# Binding a folate-pathway kinase, mutation by mutation

The target is 2-amino-4-hydroxy-6-hydroxymethyldihydropteridine pyrophosphokinase from Nitrospirota.

Target sequence: MTLIALSIGSNLGKREENINKAIKMLSERGVIVQEVSSFYETEPWGYKDQPAFINIAVKAKTSLSPQKLLDVVKSIELKLGREKNFKWGPRLIDIDIIFYNDLIIDNDEIKIPHPLMQEREFVLKPLVEIMPHMVHPLFQRNIETLLNEFKGGIEIGKNNKHQD

Starting minibinder: DMMREFLRFLAASGLSDEEQPEAFIIYLMAMEVGGDATPEERAAARQRMREEHGDVFEKLERLVAAQ

Every structure and change in binding reported here is a computed prediction, not a measurement.

## Trial 1: P21->H + M29->D

Binder P21, in helix 2, rests on target I32, while binder M29 grazes target K24. Modelled in complex, the variant is seemingly a far stronger binder and becomes the baseline.

H21 keeps the I32 contact, packs against target S27 and hydrogen-bonds to its backbone, which proline cannot do. D29 forms a salt bridge with K24. Either gain may outweigh binder I25 losing touch with target E28.

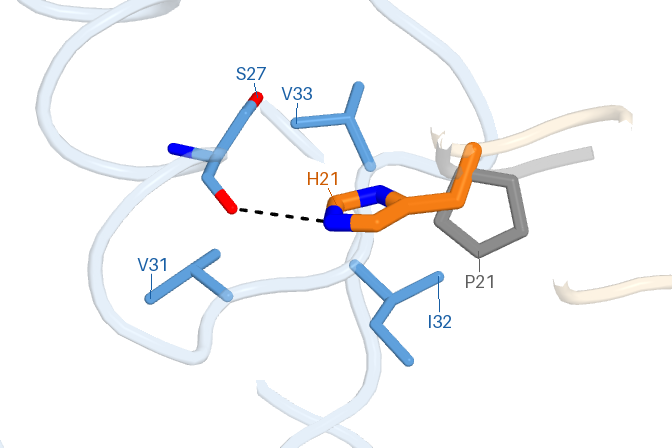
P21->H near target S27, V31, I32 and V33, with the old side chain gray, the new one orange and target residues blue. The close-ups each come from a single predicted structure, whose polar contacts are dashed; only those that persist from model to model count as bonds in the text.

## Trial 2: L7->K + L28->T + E32->D

Binder L7 lies against target E35 and V36, L28 against target I23 and K24, and binder E32 pairs with K24's charge. These mutations are predicted to weaken binding greatly, and the baseline stands.

The variant has no reliable pose. Two leucines turn polar and the acid shortens, so lost hydrophobic packing and reduced reach are both plausible causes.

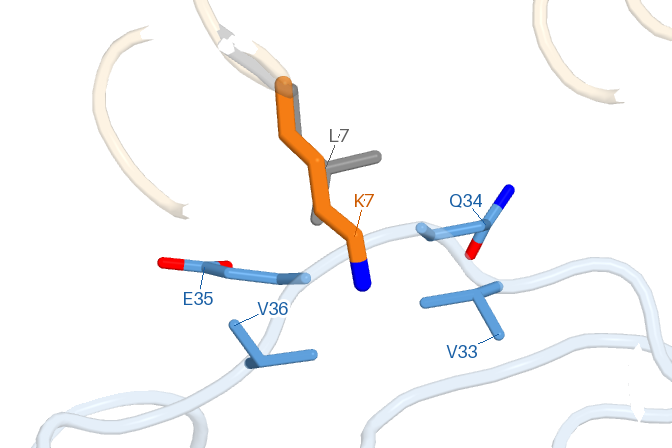
L7->K overlaid on the earlier pose, beside target V33, Q34, E35 and V36.

## Trial 3: M3->E + F24->L

Binder M3 and F24 both touch target I23, and reach target V36 and V33 respectively. With these mutations, the modelled interaction is severely undermined, and both are dropped.

No dependable complex emerges. Leucine remains hydrophobic, whereas glutamate brings charge to a nonpolar patch, making M3->E the likelier cause.

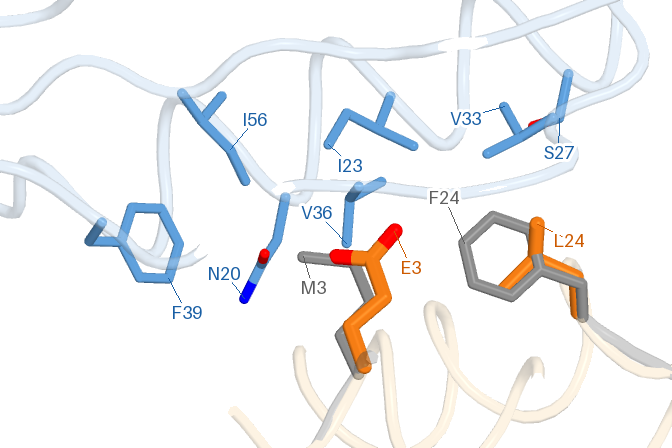
M3->E + F24->L overlaid on the earlier pose, near target I23, V33 and V36.

## Trial 4: D1->Y + R4->Y

Binder D1 brushes target S38. Binder R4 hydrogen-bonds to the backbone of target V36, packs on V36, S37 and E129, and salt-bridges E129. With both tyrosines, predicted affinity falls sharply, so the baseline holds.

The binder's placement becomes uncertain. Tyrosine cannot supply arginine's charge, which may explain the loss, although position 1 could contribute.

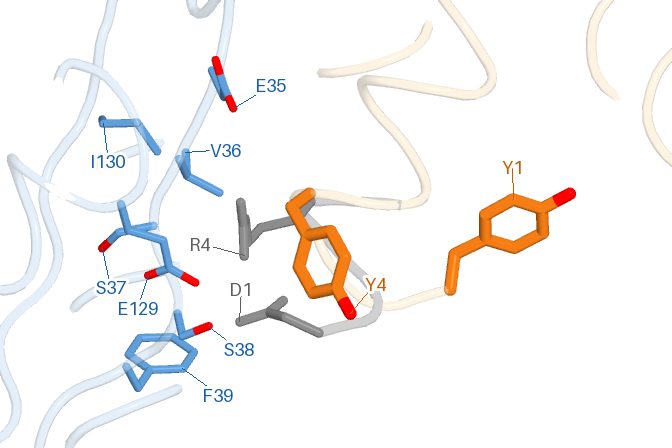
D1->Y + R4->Y overlaid on the earlier pose, near target V36, S37, S38 and E129.

## Trial 5: S13->T + R62->Q

Binder S13, in helix 1, and R62, in helix 4, make no lasting target contact. The prediction rates this pair about neutral for binding, and neither is kept.

The replacements also stay clear of the target, which probably explains their small effect.

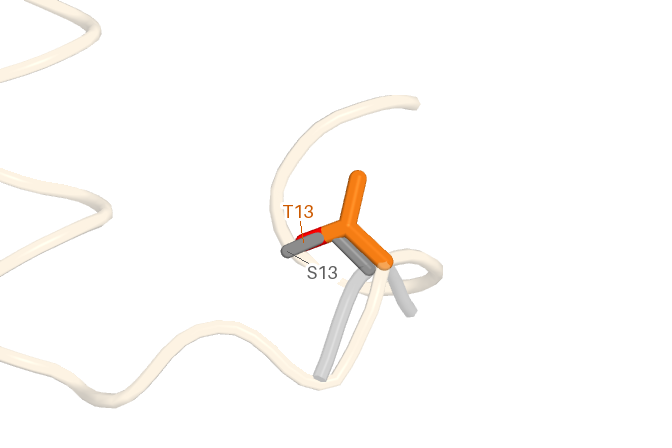
S13->T, with no target residue close enough to draw.

## Trial 6: R4->I + L28->Y + D29->W

Binder R4 pairs with target E129, L28 covers target I23 and K24, and D29 pairs with K24. The modelled variant appears a far weaker binder and is set aside.

It finds no convincing pose. Removing the charges at 4 and 29 while adding bulk to helix 2 offers several explanations, though losing R4 echoes trial 4.

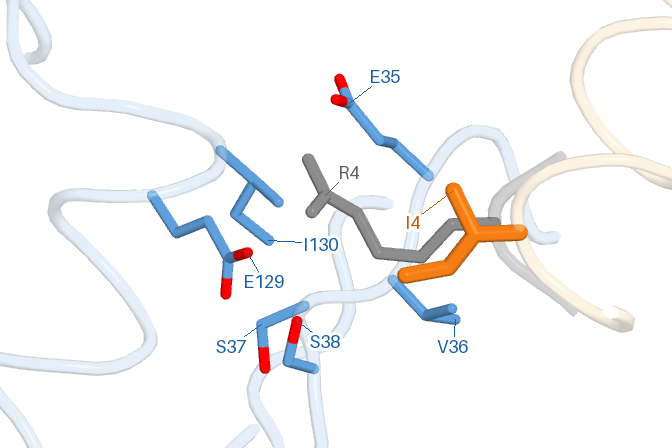
R4->I overlaid on the earlier pose, near target E35, V36, S37 and E129.

## Trial 7: L28->F + D29->E

Binder L28 and D29 meet target K24 through packing and charge respectively, with L28 also touching target I23. The mutations leave predicted binding much as it is, and the baseline stays.

F28 preserves leucine's contacts, so an aromatic ring seems to fit. E29 loses the salt bridge, while binder L7 gains target V33. That bridge may be dispensable, or its loss offset.

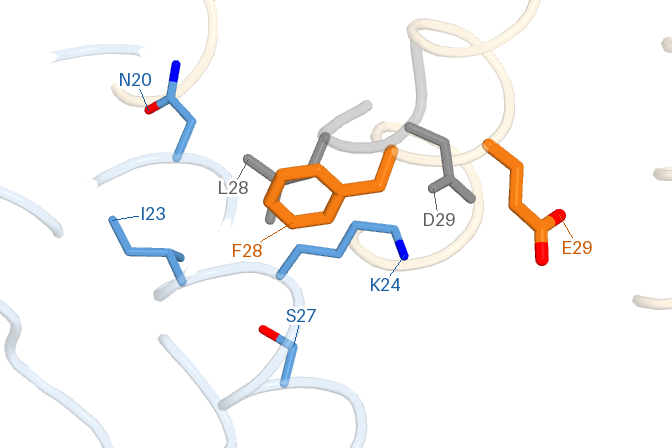
L28->F + D29->E near target N20, I23, K24 and S27.

## Trial 8: D1->N + M3->I + H21->V

Binder D1 skims target S38, M3 spans target I23 and V36, and H21 engages target S27 and I32. After these mutations, the computed interaction is weakened, and none is retained.

N1 hydrogen-bonds to the backbone of target S37, and binder I25 regains target E28. However, I3 loses I23, V21 loses S27, and binder R4 and L7 slip off S37 and V36 respectively. The shorter, branched side chains probably lack reach, and valine cannot replace histidine's hydrogen bond.

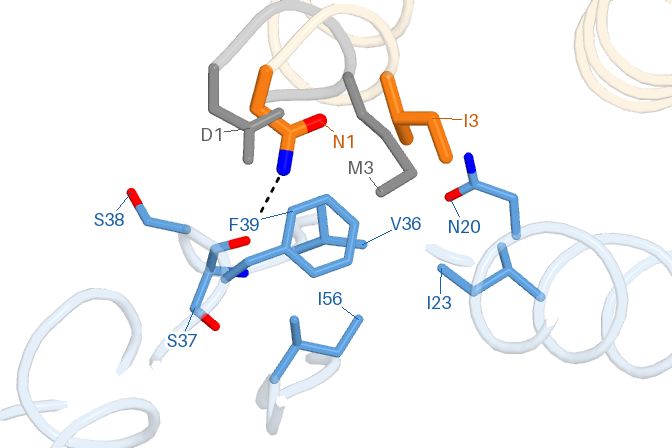
D1->N + M3->I near target I23, V36, S37 and F39.

## Trial 9: D1->N + F24->L

Binder D1 only glances off target S38, while F24 sits on target I23 and V33. With this pair, affinity is expected to increase, and the variant becomes the baseline.

N1 again bonds to the S37 backbone and now packs on target F39, while binder R4 adds a salt bridge to target E35. L24 keeps only V33. The gain plausibly comes from the neutral amide, a hydrogen-bond donor that aspartate lacks. Leucine's acceptance here also points to M3->E in trial 3.

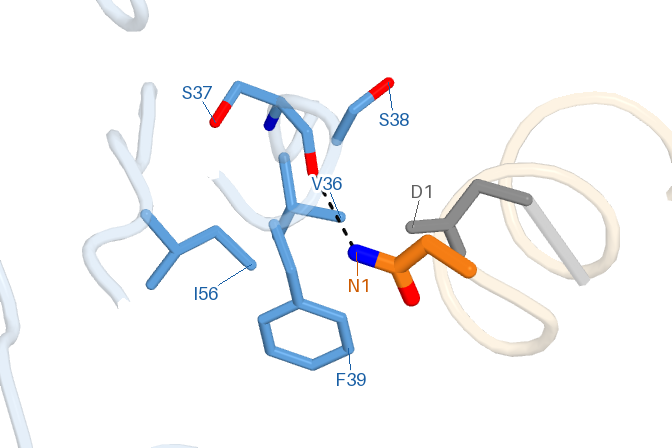
D1->N beside target V36, S37, S38 and F39.

## Trial 10: L7->A + E32->K

Binder L7 covers target E35 and V36, and binder E32 packs and pairs with target K24. The prediction marks these mutations as a heavy loss for binding, and both are discarded.

No pose is trustworthy. Alanine removes most of a hydrophobic side chain, and lysine would face a like charge. As in trial 2, both positions change together, so their effects cannot be separated.

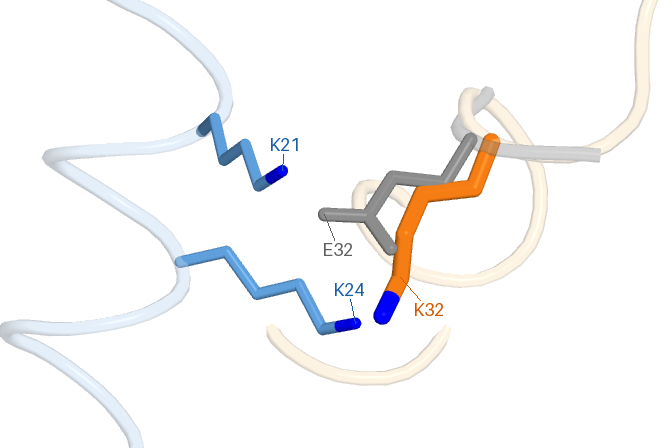
E32->K overlaid on the earlier pose, near target K21 and K24.

## Trial 11: L24->F + A37->M + F57->A

Binder L24 touches target V33, while A37, in a loop, and F57, in helix 4, lie off the interface. In the modelled complex, the variant seems a weaker binder, so the baseline remains.

F24 recovers target I23, and the other replacements make no steady target contact. The interface does not explain the decline; removing F57's ring might loosen the binder's own fold.

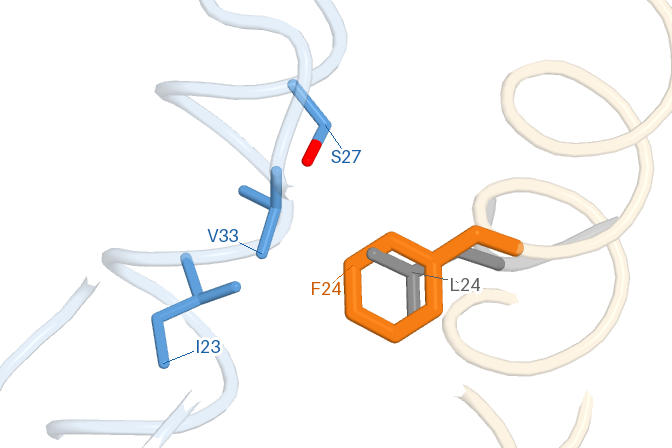
L24->F near target I23, S27 and V33.

## Trial 12: I25->G + M31->A

In the binder's helix 2, I25 leans on target S27 and M31 grazes target N20. These mutations are predicted to weaken binding substantially and are not kept.

Both positions lose contact, although binder M3 picks up N20. Glycine removes packing surface and tends to destabilize helices, a plausible cause alongside the trimmed methionine.

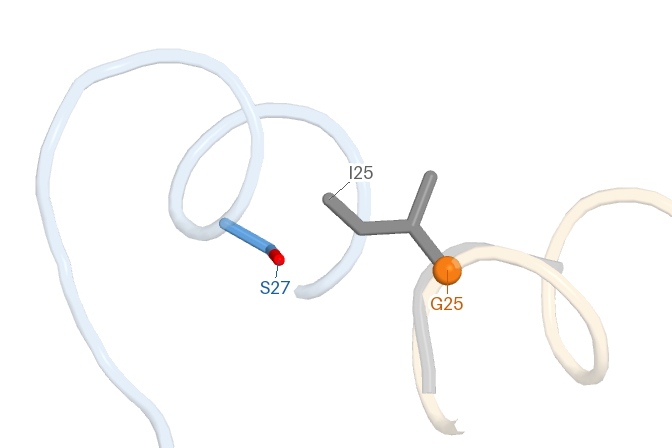
I25->G beside target S27.

## Trial 13: L24->F + Q47->E + L60->F

Binder L24 rests on target V33, while Q47, in helix 3, and L60, in helix 4, have no steady target partner. Together the mutations reinforce the modelled interaction, giving a new baseline.

F24 again bridges target I23 and V33. Binder M3, I25 and D29 gain packing on target N20, E28 and K24 respectively. E47 and F60 remain off the interface but may adjust how the helices sit. Given trial 11, F24 alone cannot be credited.

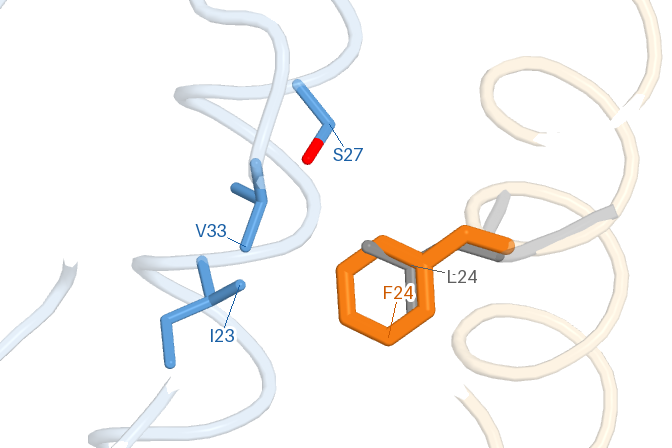
L24->F with target I23, S27 and V33.

## Trial 14: R8->K + H53->N

Binder R8 lightly touches target E35, and H53, in helix 3, has no stable target contact. With these mutations, predicted affinity drops steeply, and the baseline is unchanged.

Neither replacement holds a target contact. Binder L7 gains target V33, but I25 loses target E28, binder D29 comes near that like charge, and binder E32 loses a salt bridge to target K21. An indirect shift of helix 2 may be responsible.

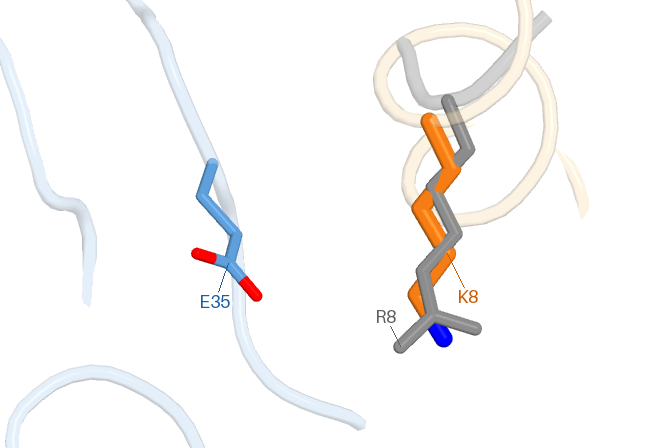
R8->K near target E35.

## Trial 15: T38->S + H53->N

Neither binder T38, in a loop, nor H53 steadily touches the target. The prediction counts this pair as a major loss for binding, and it is dropped.

The new residues stay off the interface. Binder D36 gains a salt bridge to target K14, but M3 loses target N20 and I25 loses target E28. H53->N, shared with trial 14, may disturb the binder's internal support.

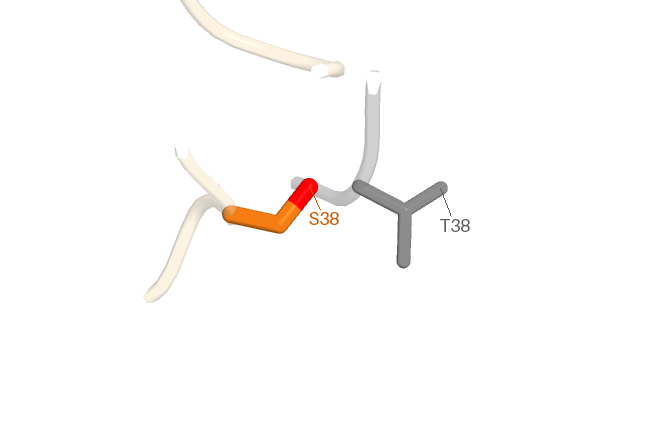
T38->S, with no target residue within drawing range.

## Trial 16: A23->L + E32->N + T38->S

Binder E32 salt-bridges target K21 and K24, whereas binder A23 and T38 make no lasting target contact. The modelled variant appears to bind more weakly, so the baseline stands.

N32 merely brushes target E17, N20, K21 and K24, while L23 and S38 remain out of contact. Losing the charge that complements the lysines is the most direct explanation, though it is not isolated.

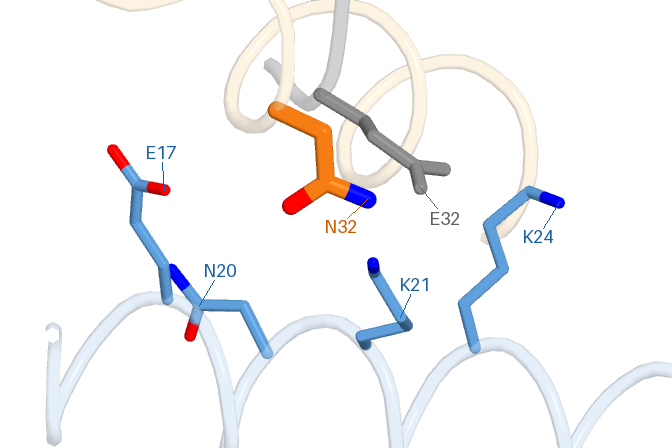
E32->N near target E17, N20, K21 and K24.

## Trial 17: R8->K + A66->Q

Binder R8 skims target E35, and A66, in helix 4, lies off the interface. These mutations leave predicted binding essentially as it is, and neither is adopted.

Neither K8 nor Q66 holds a target contact. R8->K therefore seems tolerable, strengthening the suspicion that H53->N drives the loss in trial 14.

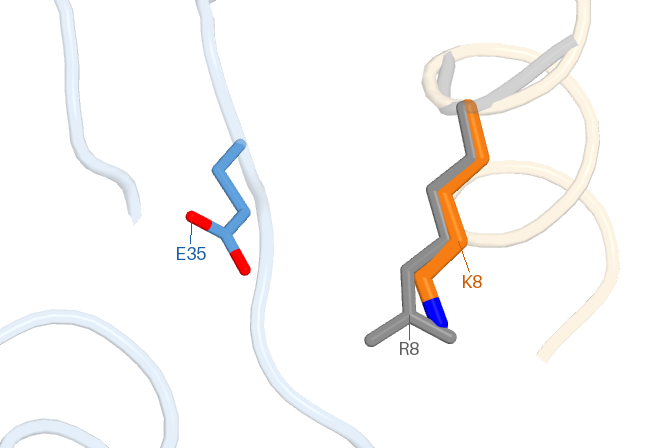
R8->K beside target E35.

## What this target wants

The best design comes from trial 13 and carries D1->N + P21->H + M29->D + Q47->E + L60->F. Its interface is confidently modelled, and its predicted binding is far stronger than the starting design's.

Final sequence: NMMREFLRFLAASGLSDEEQHEAFIIYLDAMEVGGDATPEERAAARERMREEHGDVFEKFERLVAAQ

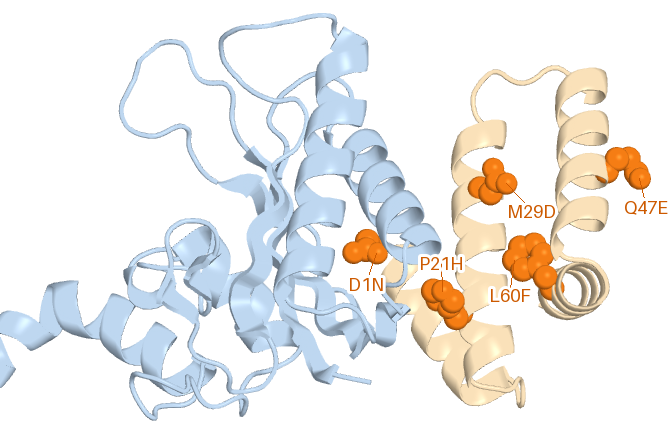
The final complex, with the target pale blue, the binder pale orange and side chains differing from the start as orange spheres.

The predictions favor a hydrophobic center over target I23, V33 and V36, supplied by binder M3, L7, F24 and L28. Leucine or phenylalanine appears acceptable at both 24 and 28, while binder I25 extends the packing to target S27 and E28.

Around this center, they favor matched polar groups. Binder R4 pairs with target E35 and E129 and bonds to the V36 backbone. Binder N1 and H21 hydrogen-bond to the backbone of target S37 and S27 respectively. Binder E32 meets target K21 and K24, supported by the seemingly less essential D29.

Although every trial combines mutations, the predictions argue against charging or shrinking the hydrophobic center, replacing R4, shortening, neutralizing or reversing the acid at binder position 32, and placing glycine at 25. They also favor keeping binder H53, and perhaps F57, which may support the interface without touching the target.